User: The target is a Cyanovirin-N domain-containing protein from Tuberaceae: MGLTKDLGFTLLLIVTSALLTSSTPIPNSPAELSSSDLAELAIINQKSFSITLPLYKLSEDGAAELLGETAATGRLLCETSAGSPYIWDTYMASSQLNRVGWCQQLNPGGSRCTLHSRFKTAALSLCGTWLLAVRCQELALVGNLITDHCRFGARAGGQYYFDENPGLLKGVVHWNDV

The starting antibody Fv, numbered sequentially along each chain, is: VH: QVQLQQPGTDLVKPGASVKLSCKASGYTFNFYLIHWVKQRPGQGLEWIGNIEDADGVINQNEKFKNKATLTVDKSSSTAYMHLSSLTSEDSAVYYCAITESNVAYWGQGTTLTVSS VL: DIVMTQSQKFMSTSVGDRVSVTCKASQNVRILLAWYQQKPGQSPKALIYSTSNRVSGVPDRFTGSGSGTDFTLTISDVQSEDLTEYFCEQDYSPHTTFGGGTKLEIK

The two are predicted to dock like this:
């Protein structure tokens, strides 16, 4: 009797490779900002915040291995721009990940990103080392933290490294290209 | 430093329309939220709506959907609110405000008087 | 719509006192709560953003706290110029809403 207890609710997203190009923000408008606006964005985009969350490696057959003893120290990197999603959409995309299950980086090449949630303008992806994973509710927490702390105007974007050193896996709030 | 300039007063007749302006300086018009807020004498603040200046996306209080129309002119760094079918209930101070990094900067307000 | 409630419209206090102005949201707004001061005949002035971050130039006797649905603006060592009106605001939802205001008056 197979007890391949499913992680199945998010794995179906990996077959749509077109959705995995979204870790790159659309370059726009920074050249149109004043010197004071650029300075203010730079302050926001240097904002630092850290929490401790467990980081795992899941084998392709689903076996889980905790990296480190309990949890890794993370780091927030704000990257808000005119290409960033609207904050209301980022909160909704994060809320869709408040569920039981694994959110895993399943793309061994190319962008090395796996899309886990999207809503209107917002997408939330895991980028980094293949097969590394967090629980989806922890990616949701990270999506909310990026939005809370990286907001500028109506938009927010950024990355949360689950492991500050060496930075093997990150959650990314970015524009939904679909 | 962000500054918002609004005309101090405007006097209009019932049934007419008016276009209120909010000229911004001290920043380049880009992805900020520009809010419009109504305050009647001795009353609290009532949010009318906002407009995001990059893409022109609007969020609006349902109460004002048939009263107010929000626009921006990026070339002049000016936001506009068009108020239609004016009545005495529309007599108020109208503020514009820009949200930047969660901080709102307010204009001085335009006092609109709709004469009966 | 998210209703913001400031249950006390008026509060009496004295210069030198500590006073707390409260604001309740009808739903969770996370930390996206701002406080404004408005003097008669003037536009609102931002004091606190994101619940607890003081706007540059605002005296440190103003502090903000709370999260979710319950928020507080605390003024320590009240000064005479602080005896005016305070509003909370949420912008967690696309439909921004304000509290009804709290006027601080001399006791």
């Amino acid at each position: 009797m197979g007890l391949t207890k499913d992680l199945g609710f998010t794995l179906l997203l990996i077959v749509t490779s077109a959705l995995l190009t979204s870790s790159t923000p659309i370059p726009n408008s920074p050249a149109e900002l004043s010197s004071s606006d650029l300075a203010e964005l730079a302050i926001i985009n240097q904002k630092s915040f850290s929490i401790t969350l467990p980081l795992y490696k899941l084998s392709e057959d689903g076996a889980a291995e905790l990296l480190g003893e309990t949890a890794a120290t993370g780091r927030l990197l704000c990257e808000t721009s005119a290409g960033s999603p609207y904050i209301w959409d980022t909160y909704m995309a994060s809320s869709q990940l408040n569920r039981v299950g694994w959110c895993q980086q399943l793309n061994p090449g190319g962008s090395r990103c796996t899309l886990h949630s999207r809503f209107k303008t917002a997408a939330l992806s895991l980028c980094g080392t293949w097969l590394l994973a967090v629980r989806c509710q922890e990616l949701a927490l990270v999506g909310n933290l990026i939005t809370d702390h990286c907001r500028f105007g109506a938009r927010a974007g950024g990355q949360y490294y689950f492991d500050e050193n060496p930075g093997l896996l990150k959650g990314v709030v970015h524009w939904n290209d679909v | 430093q962000v500054q918002l300039q609004q005309p101090g007063t405007d006097l209009v007749k019932p049934g007419a329309s008016v276009k209120l302006s909010c000229k911004a300086s001290g920043y380049t018009f880009n992805f900020y939220l520009i809010h419009w807020v109504k305050q009647r004498p001795g009353q609290g603040l009532e949010w009318i709506g906002n407009i995001e200046d990059a893409d022109g996306v609007i969020n609006q209080n349902e109460k004002f959907k048939n009263k107010a129309t929000l626009t921006v002119d990026k070339s002049s760094s000016t936001a506009y609110m068009h108020l239609s079918s004016l009545t005495s209930e529309d007599s108020a101070v109208y503020y514009c405000a820009i949200t930047e990094s969660n901080v709102a900067y307010w204009g001085q307000g335009t006092t609109l008087t709709v004469s009966s | 719509d998210i209703v913001m409630t400031q249950s006390q419209k008026f509060m009496s206090t004295s210069v030198g006192d500590r006073v707390s102005v409260t604001c309740k949201a009808s739903q969770n707004v996370r930390i996206l709560l701002a406080w404004y001061q408005q003097k008669p005949g003037q536009s609102p002035k931002a004091l606190i953003y994101s619940t607890s971050n003081r706007v540059s130039g605002v005296p440190d006797r103003f502090t903000g706290s709370g999260s979710g649905t319950d928020f507080t603006l605390t003024i320590s060592d009240v000064q005479s110029e602080d005896l005016t009106e305070y509003f909370c605001e949420q912008d967690y939802s696309p439909h921004t809403t304000f509290g009804g205001g709290t006027k601080l008056e001399i006791k």

Expert: All structures and outcomes here come from computation, not measurement.

User: Light-chain Arg30 salt-bridges to target Asp148 and lies against Tyr91 and Asn144, while light-chain Pro94 rests on target Trp88. Could Arg30His with Pro94Val cost the binder some of its grip?

Expert: Yes, the predicted grip loosens greatly, and no reliable pose emerges. Histidine is shorter and mostly neutral, so the salt bridge is probably lost, though either mutation could be responsible. The starting design remains the template, the best so far.

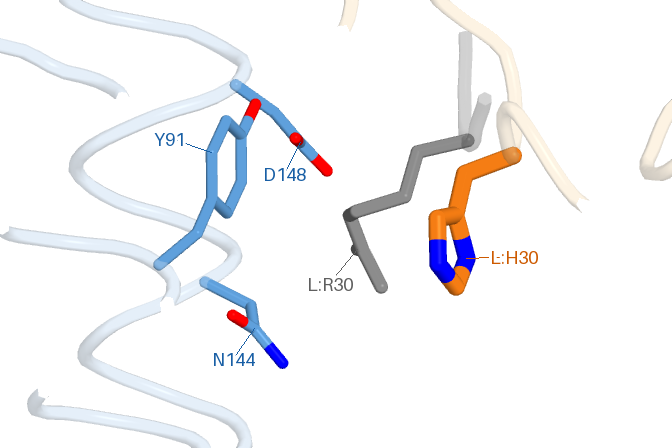
Light-chain Arg30His is overlaid on the template's pose near target Tyr91, Asn144 and Asp148, with the old side chain gray, the new orange and the target blue. The close-ups each come from a single predicted structure, whose polar contacts are dashed; the description keeps to bonds found in a majority of the models.

User: Heavy-chain Tyr32 touches target Phe152. How would Tyr32Met, together with light-chain Pro94Met beside target Trp88, change the interaction?

Expert: It is predicted to weaken it, leaving the pose uncertain. Flexible methionines may replace two rigid rings poorly against these aromatics.

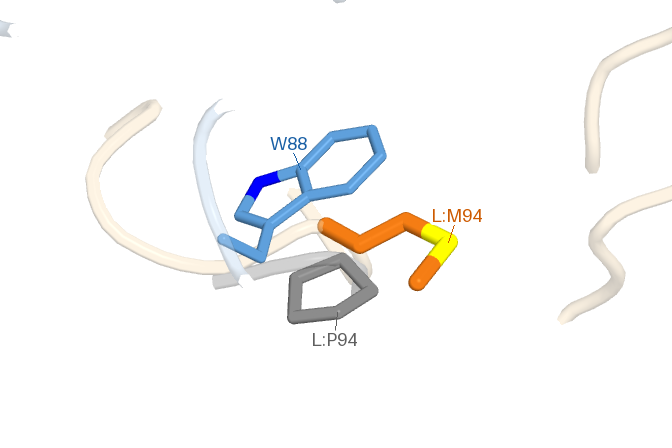
Light-chain Pro94Met is overlaid on the template's pose beside target Trp88.

User: What is the expected binding outcome of heavy-chain Tyr32Glu and Leu33Val? The tyrosine meets target Phe152, and the leucine covers target Gly153 and Ala154.

Expert: Probably much diminished binding, with no dependable pose. Glutamate brings negative charge near target Asp37 and valine has less reach, so either might disturb this patch.

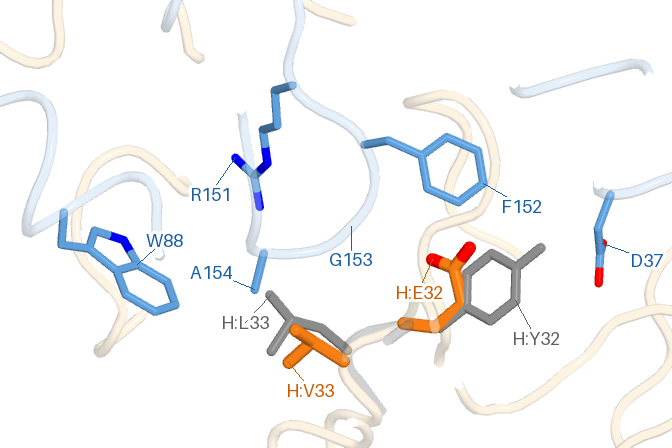
Heavy-chain Tyr32Glu and Leu33Val are overlaid on the template's pose near target Asp37, Phe152, Gly153 and Ala154.

User: Heavy-chain Gly26 and Thr28 have no steady hold on the target. Could Gly26Ile with Thr28Ile loosen the grip?

Expert: Yes, the modelled grip loosens sharply, and the pose is unresolved. Lost contacts don't explain this; perhaps the isoleucines distort CDR-H1.

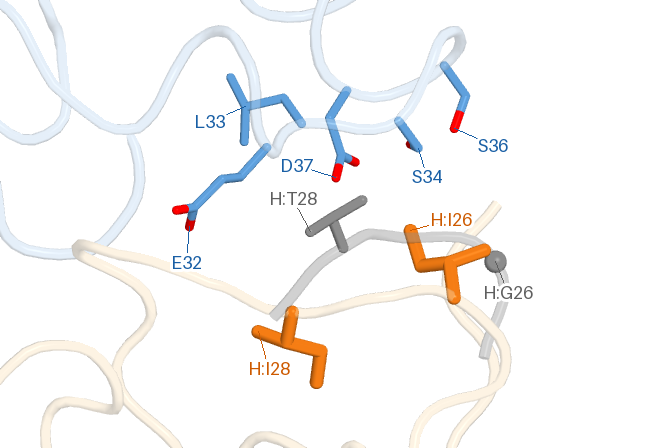
Heavy-chain Gly26Ile and Thr28Ile are overlaid on the template's pose near target Glu32, Leu33 and Ser34.

User: Heavy-chain Asp55 pairs with target Arg155, as light-chain Arg30 does with target Asp148. How would Asp55Ser with Arg30Phe change the interaction?

Expert: It would weaken it greatly in the prediction, with no trustworthy pose. Neither replacement can form a salt bridge, a plausible cause, though their effects can't be separated.

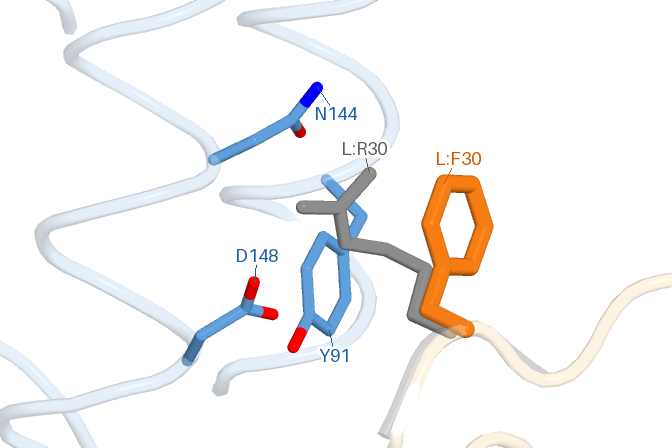
Light-chain Arg30Phe is overlaid on the template's pose near target Tyr91, Asn144 and Asp148.

User: Heavy-chain Ala54 grazes target Arg155, and light-chain Asp91 salt-bridges to target Arg151. What is the expected outcome of Ala54Thr with Asp91Pro?

Expert: Probably far poorer binding, without a settled pose. Proline removes the charge facing Arg151 and may bend CDR-L3, although the threonine could contribute.

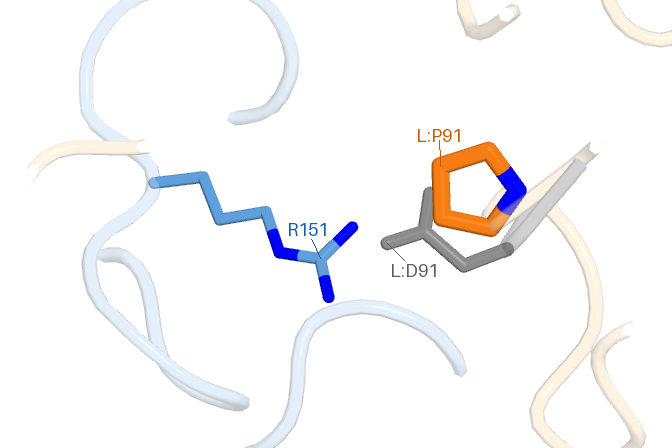
Light-chain Asp91Pro is overlaid on the template's pose beside target Arg151.

User: Light-chain Ile31 touches target Asp148, and light-chain Tyr92 lies on target Tyr91 while its backbone hydrogen-bonds to Trp88. Could Ile31Phe and Tyr92Ser, plus heavy-chain Leu33Ile over target Gly153 and Ala154, cost some grip?

Expert: Yes, the computed grip is far looser, and no clear pose forms. Serine gives up ring packing, and the other two mutations reshape side chains that may already fit.

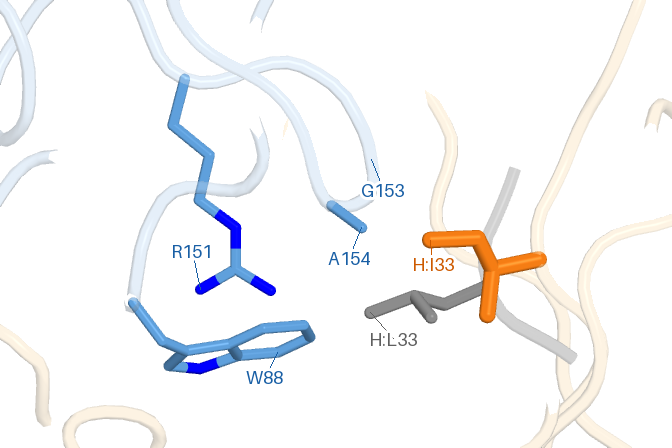
Heavy-chain Leu33Ile is overlaid on the template's pose near target Trp88, Gly153 and Ala154.

User: Heavy-chain Asn30 brushes target Ser29 and Ala82, and light-chain Ser93 makes a backbone hydrogen bond to target Trp88. How would Asn30Thr and Ser93Val, with heavy-chain Leu33Tyr over target Gly153 and Ala154, change the interaction?

Expert: It is predicted to weaken it severely, with no credible pose. Smaller, equal-sized and larger replacements of Leu33 all accompany losses, hinting at a shape preference, but none comes alone.

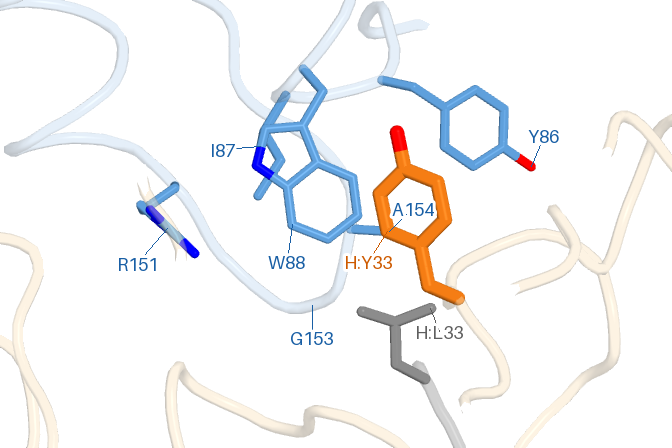
Heavy-chain Leu33Tyr is shown near target Tyr86, Trp88, Gly153 and Ala154.

User: Heavy-chain Thr99 skims target Gly153, and light-chain Leu32 sits against target Tyr91. What is the expected outcome of Thr99Ser with Leu32Asn?

Expert: Probably much improved binding, and this mutant becomes the template. Asn32 keeps the packing and hydrogen-bonds to target Tyr91 and Arg151, while Ser99 makes no steady contact. The pose shifts: heavy-chain Asn102 gains a bond to Arg151's backbone, and heavy-chain Leu33 and Glu100 leave target Gly153 and Phe152, respectively. An amide likely suits these polar partners better than leucine, though the mutations aren't separated.

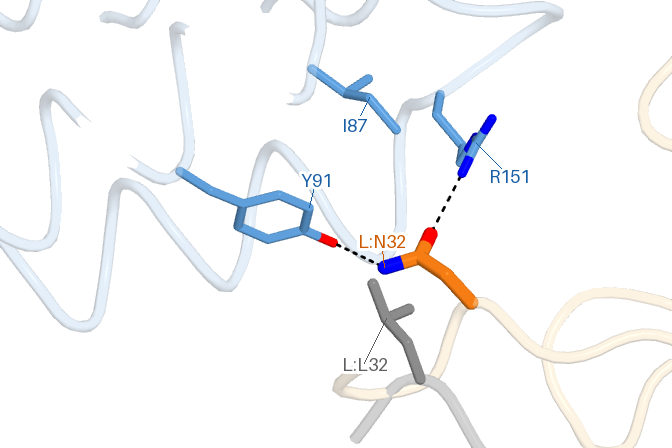
Light-chain Leu32Asn is shown with target Ile87, Tyr91 and Arg151.

User: Heavy-chain Glu52 and Asp55 both salt-bridge to target Arg155, and Glu52 also packs against and hydrogen-bonds to target Tyr86. Could Glu52Asp with Asp55Glu loosen the grip?

Expert: Yes, the predicted grip loosens greatly. The pose moves, both salt bridges vanish, Asp52 only grazes Tyr86, and heavy-chain Val57 leaves that ring. The charges are unchanged, so reach probably matters.

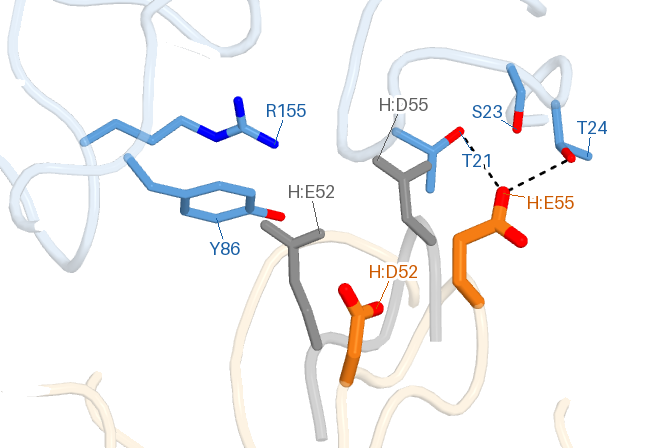
Heavy-chain Glu52Asp and Asp55Glu are shown near target Tyr86 and Arg155.

User: In the template, heavy-chain Asp55 pairs with target Arg155, heavy-chain Ser99 has no steady partner, and light-chain Tyr92 lies on target Tyr91. How would Asp55Glu, Ser99Thr and Tyr92His change the interaction?

Expert: It is predicted to strengthen it, and all three enter the template. His92 still meets Tyr91, while Glu55 and Thr99 make no lasting contact. In a shifted pose, heavy-chain Gln1 hydrogen-bonds to target Ser36 and heavy-chain Glu100 settles on target Gly153 and Ala154, though heavy-chain Val57 leaves target Tyr86. No single mutation earns the credit. Still, tolerating Glu55 points to Glu52Asp in the previous loss, and restoring Thr99 points to light-chain Asn32 in the earlier gain.

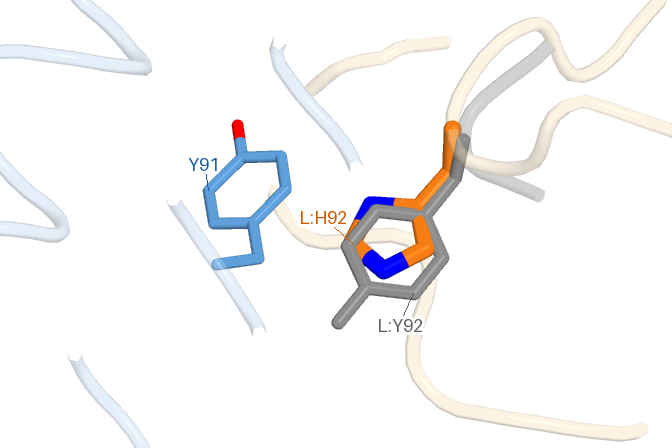
Light-chain Tyr92His is shown beside target Tyr91.

User: Heavy-chain Tyr105 now packs against and hydrogen-bonds to target Asp37, and light-chain Ser93 just brushes target Trp88. What is the expected outcome of Tyr105Phe with Ser93Lys?

Expert: Probably greatly diminished binding. Phe105 loses Asp37, while Lys93 still only brushes Trp88. The pose shifts, parting heavy-chain Gln1 from target Ser36 and heavy-chain Phe31 from target Leu33. The missing hydroxyl is the likelier cause.

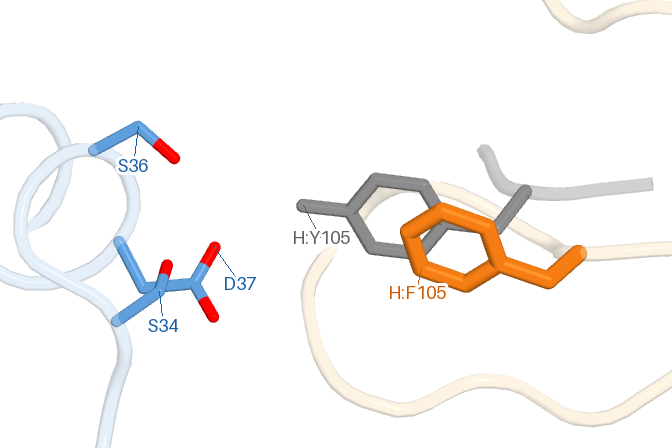
Heavy-chain Tyr105Phe is shown near target Ser34, Ser36 and Asp37.

User: Heavy-chain Tyr27 touches target Leu33, heavy-chain Val103 touches target Phe152, and light-chain Arg30 still bridges to target Asp148. Could Tyr27Ala, Val103Leu and Arg30Lys cost some grip?

Expert: Yes, the modelled grip loosens markedly. Ala27 and Leu103 lose their packing, merely skimming target Glu32 and Asp37, respectively. Lys30 keeps target Tyr91 but loses Asn144 and Asp148, and heavy-chain Asn102 loses its bond to target Arg151's backbone. Charge alone seems not to replace arginine's long, forked side chain, though all three mutations may contribute.

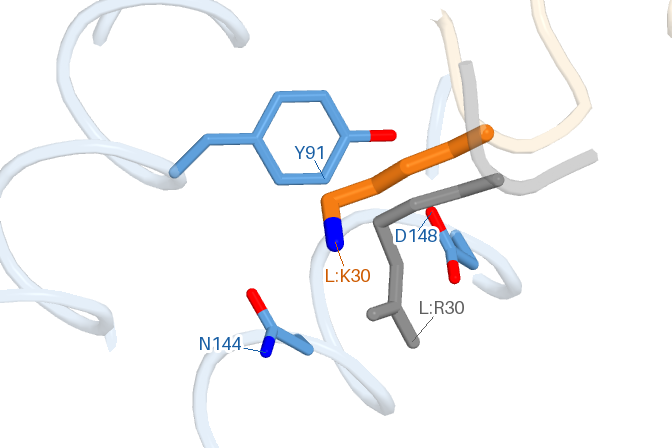
Light-chain Arg30Lys is shown with target Tyr91, Asn144 and Asp148.

User: Heavy-chain Gly26 grazes target Ser34, while heavy-chain Tyr32 now lies on target Leu33 and hydrogen-bonds to Asp37. How would Gly26Arg with Tyr32Arg change the interaction?

Expert: It would weaken it, by prediction. Arg26 finds no steady partner, and Arg32 only skims target Phe152. As the pose moves, heavy-chain Ser101 gains Phe152, but contacts with target Ser36, Trp88 and Gly153 are lost. Tyrosine may offer a combination of ring and hydroxyl that methionine, glutamate and arginine lack.

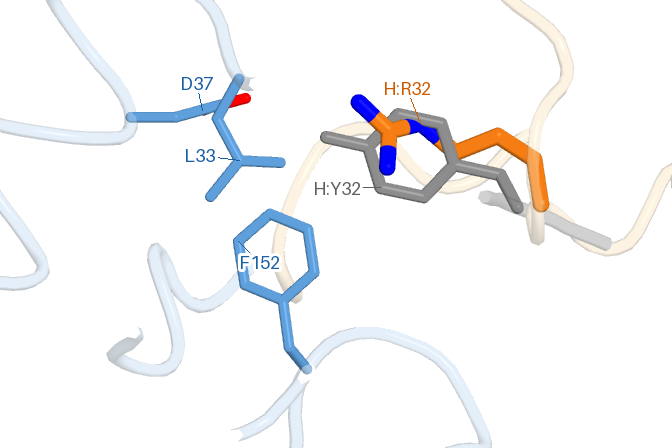
Heavy-chain Tyr32Arg is shown near target Leu33, Asp37 and Phe152.

User: Light-chain Asn32 hydrogen-bonds to target Tyr91 and Arg151, and light-chain His92 rests on that same tyrosine. What is the expected outcome of Asn32Leu with His92Phe?

Expert: Probably much weaker binding. Both residues pack on Tyr91, and Phe92 adds a backbone bond to target Trp88, but Asn32's hydrogen bonds disappear. The shifted pose gains packing on target Tyr86 and Arg151 while losing contacts with Ser36, Gly153 and Ala154. This again suggests that position 32 needs its amide, without isolating it.

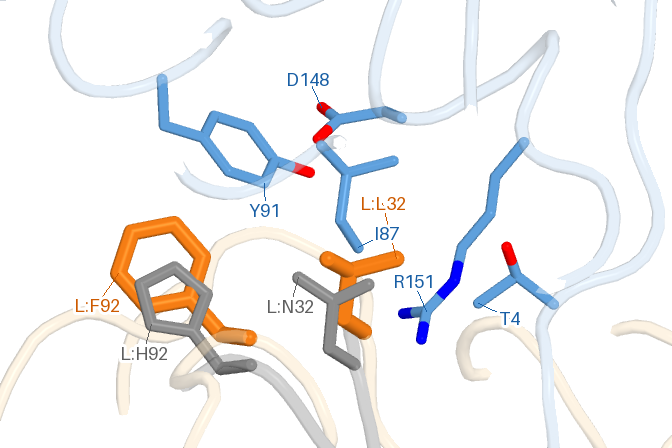
Light-chain Asn32Leu and His92Phe are shown near target Tyr91, Asp148 and Arg151.

User: Which design is best overall?

Expert: The template carrying heavy-chain Asp55Glu and light-chain Leu32Asn and Tyr92His has a confidently modelled interface and is predicted to bind far better than the start: VH: QVQLQQPGTDLVKPGASVKLSCKASGYTFNFYLIHWVKQRPGQGLEWIGNIEDAEGVINQNEKFKNKATLTVDKSSSTAYMHLSSLTSEDSAVYYCAITESNVAYWGQGTTLTVSS VL: DIVMTQSQKFMSTSVGDRVSVTCKASQNVRINLAWYQQKPGQSPKALIYSTSNRVSGVPDRFTGSGSGTDFTLTISDVQSEDLTEYFCEQDHSPHTTFGGGTKLEIK

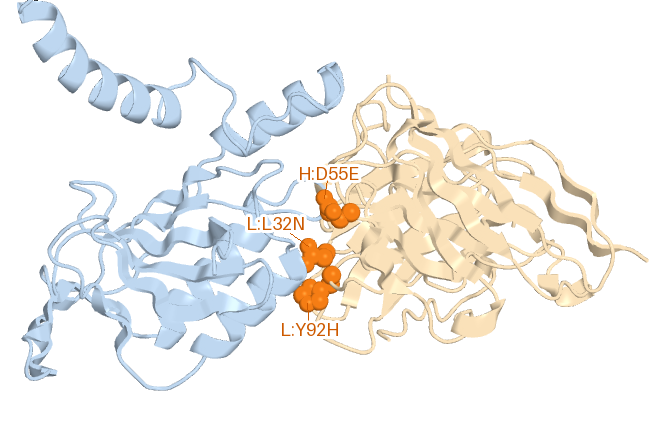
The final complex has the target in pale blue, the binder in pale orange, and side chains differing from the start as orange spheres.

User: What does this target want from a binder?

Expert: The predictions favor precisely placed polar partners. In the light chain, these are Asn32 for target Tyr91 and Arg151, Asp91 for Arg151, and Arg30 for Asp148. In the heavy chain, they are Glu52 for target Tyr86 and Arg155, the hydroxyls of Tyr32 and Tyr105 for Asp37, and Ser101 and Asn102 for Arg151.

Around them, the predictions favor close packing: heavy-chain Tyr27 and Phe31 on target Leu33, heavy-chain Phe31 and Val103 on target Phe152, heavy-chain Leu33 and light-chain Pro94 on target Trp88, and light-chain His92 on target Tyr91.

They disfavor trading hydrogen-bonding groups for hydrophobic ones, adding bulk at heavy-chain Gly26, and assuming that equal charge means equal fit, although the heavy-chain Asp55 salt bridge appears dispensable. Since every mutant combines mutations, each single-position preference remains an inference.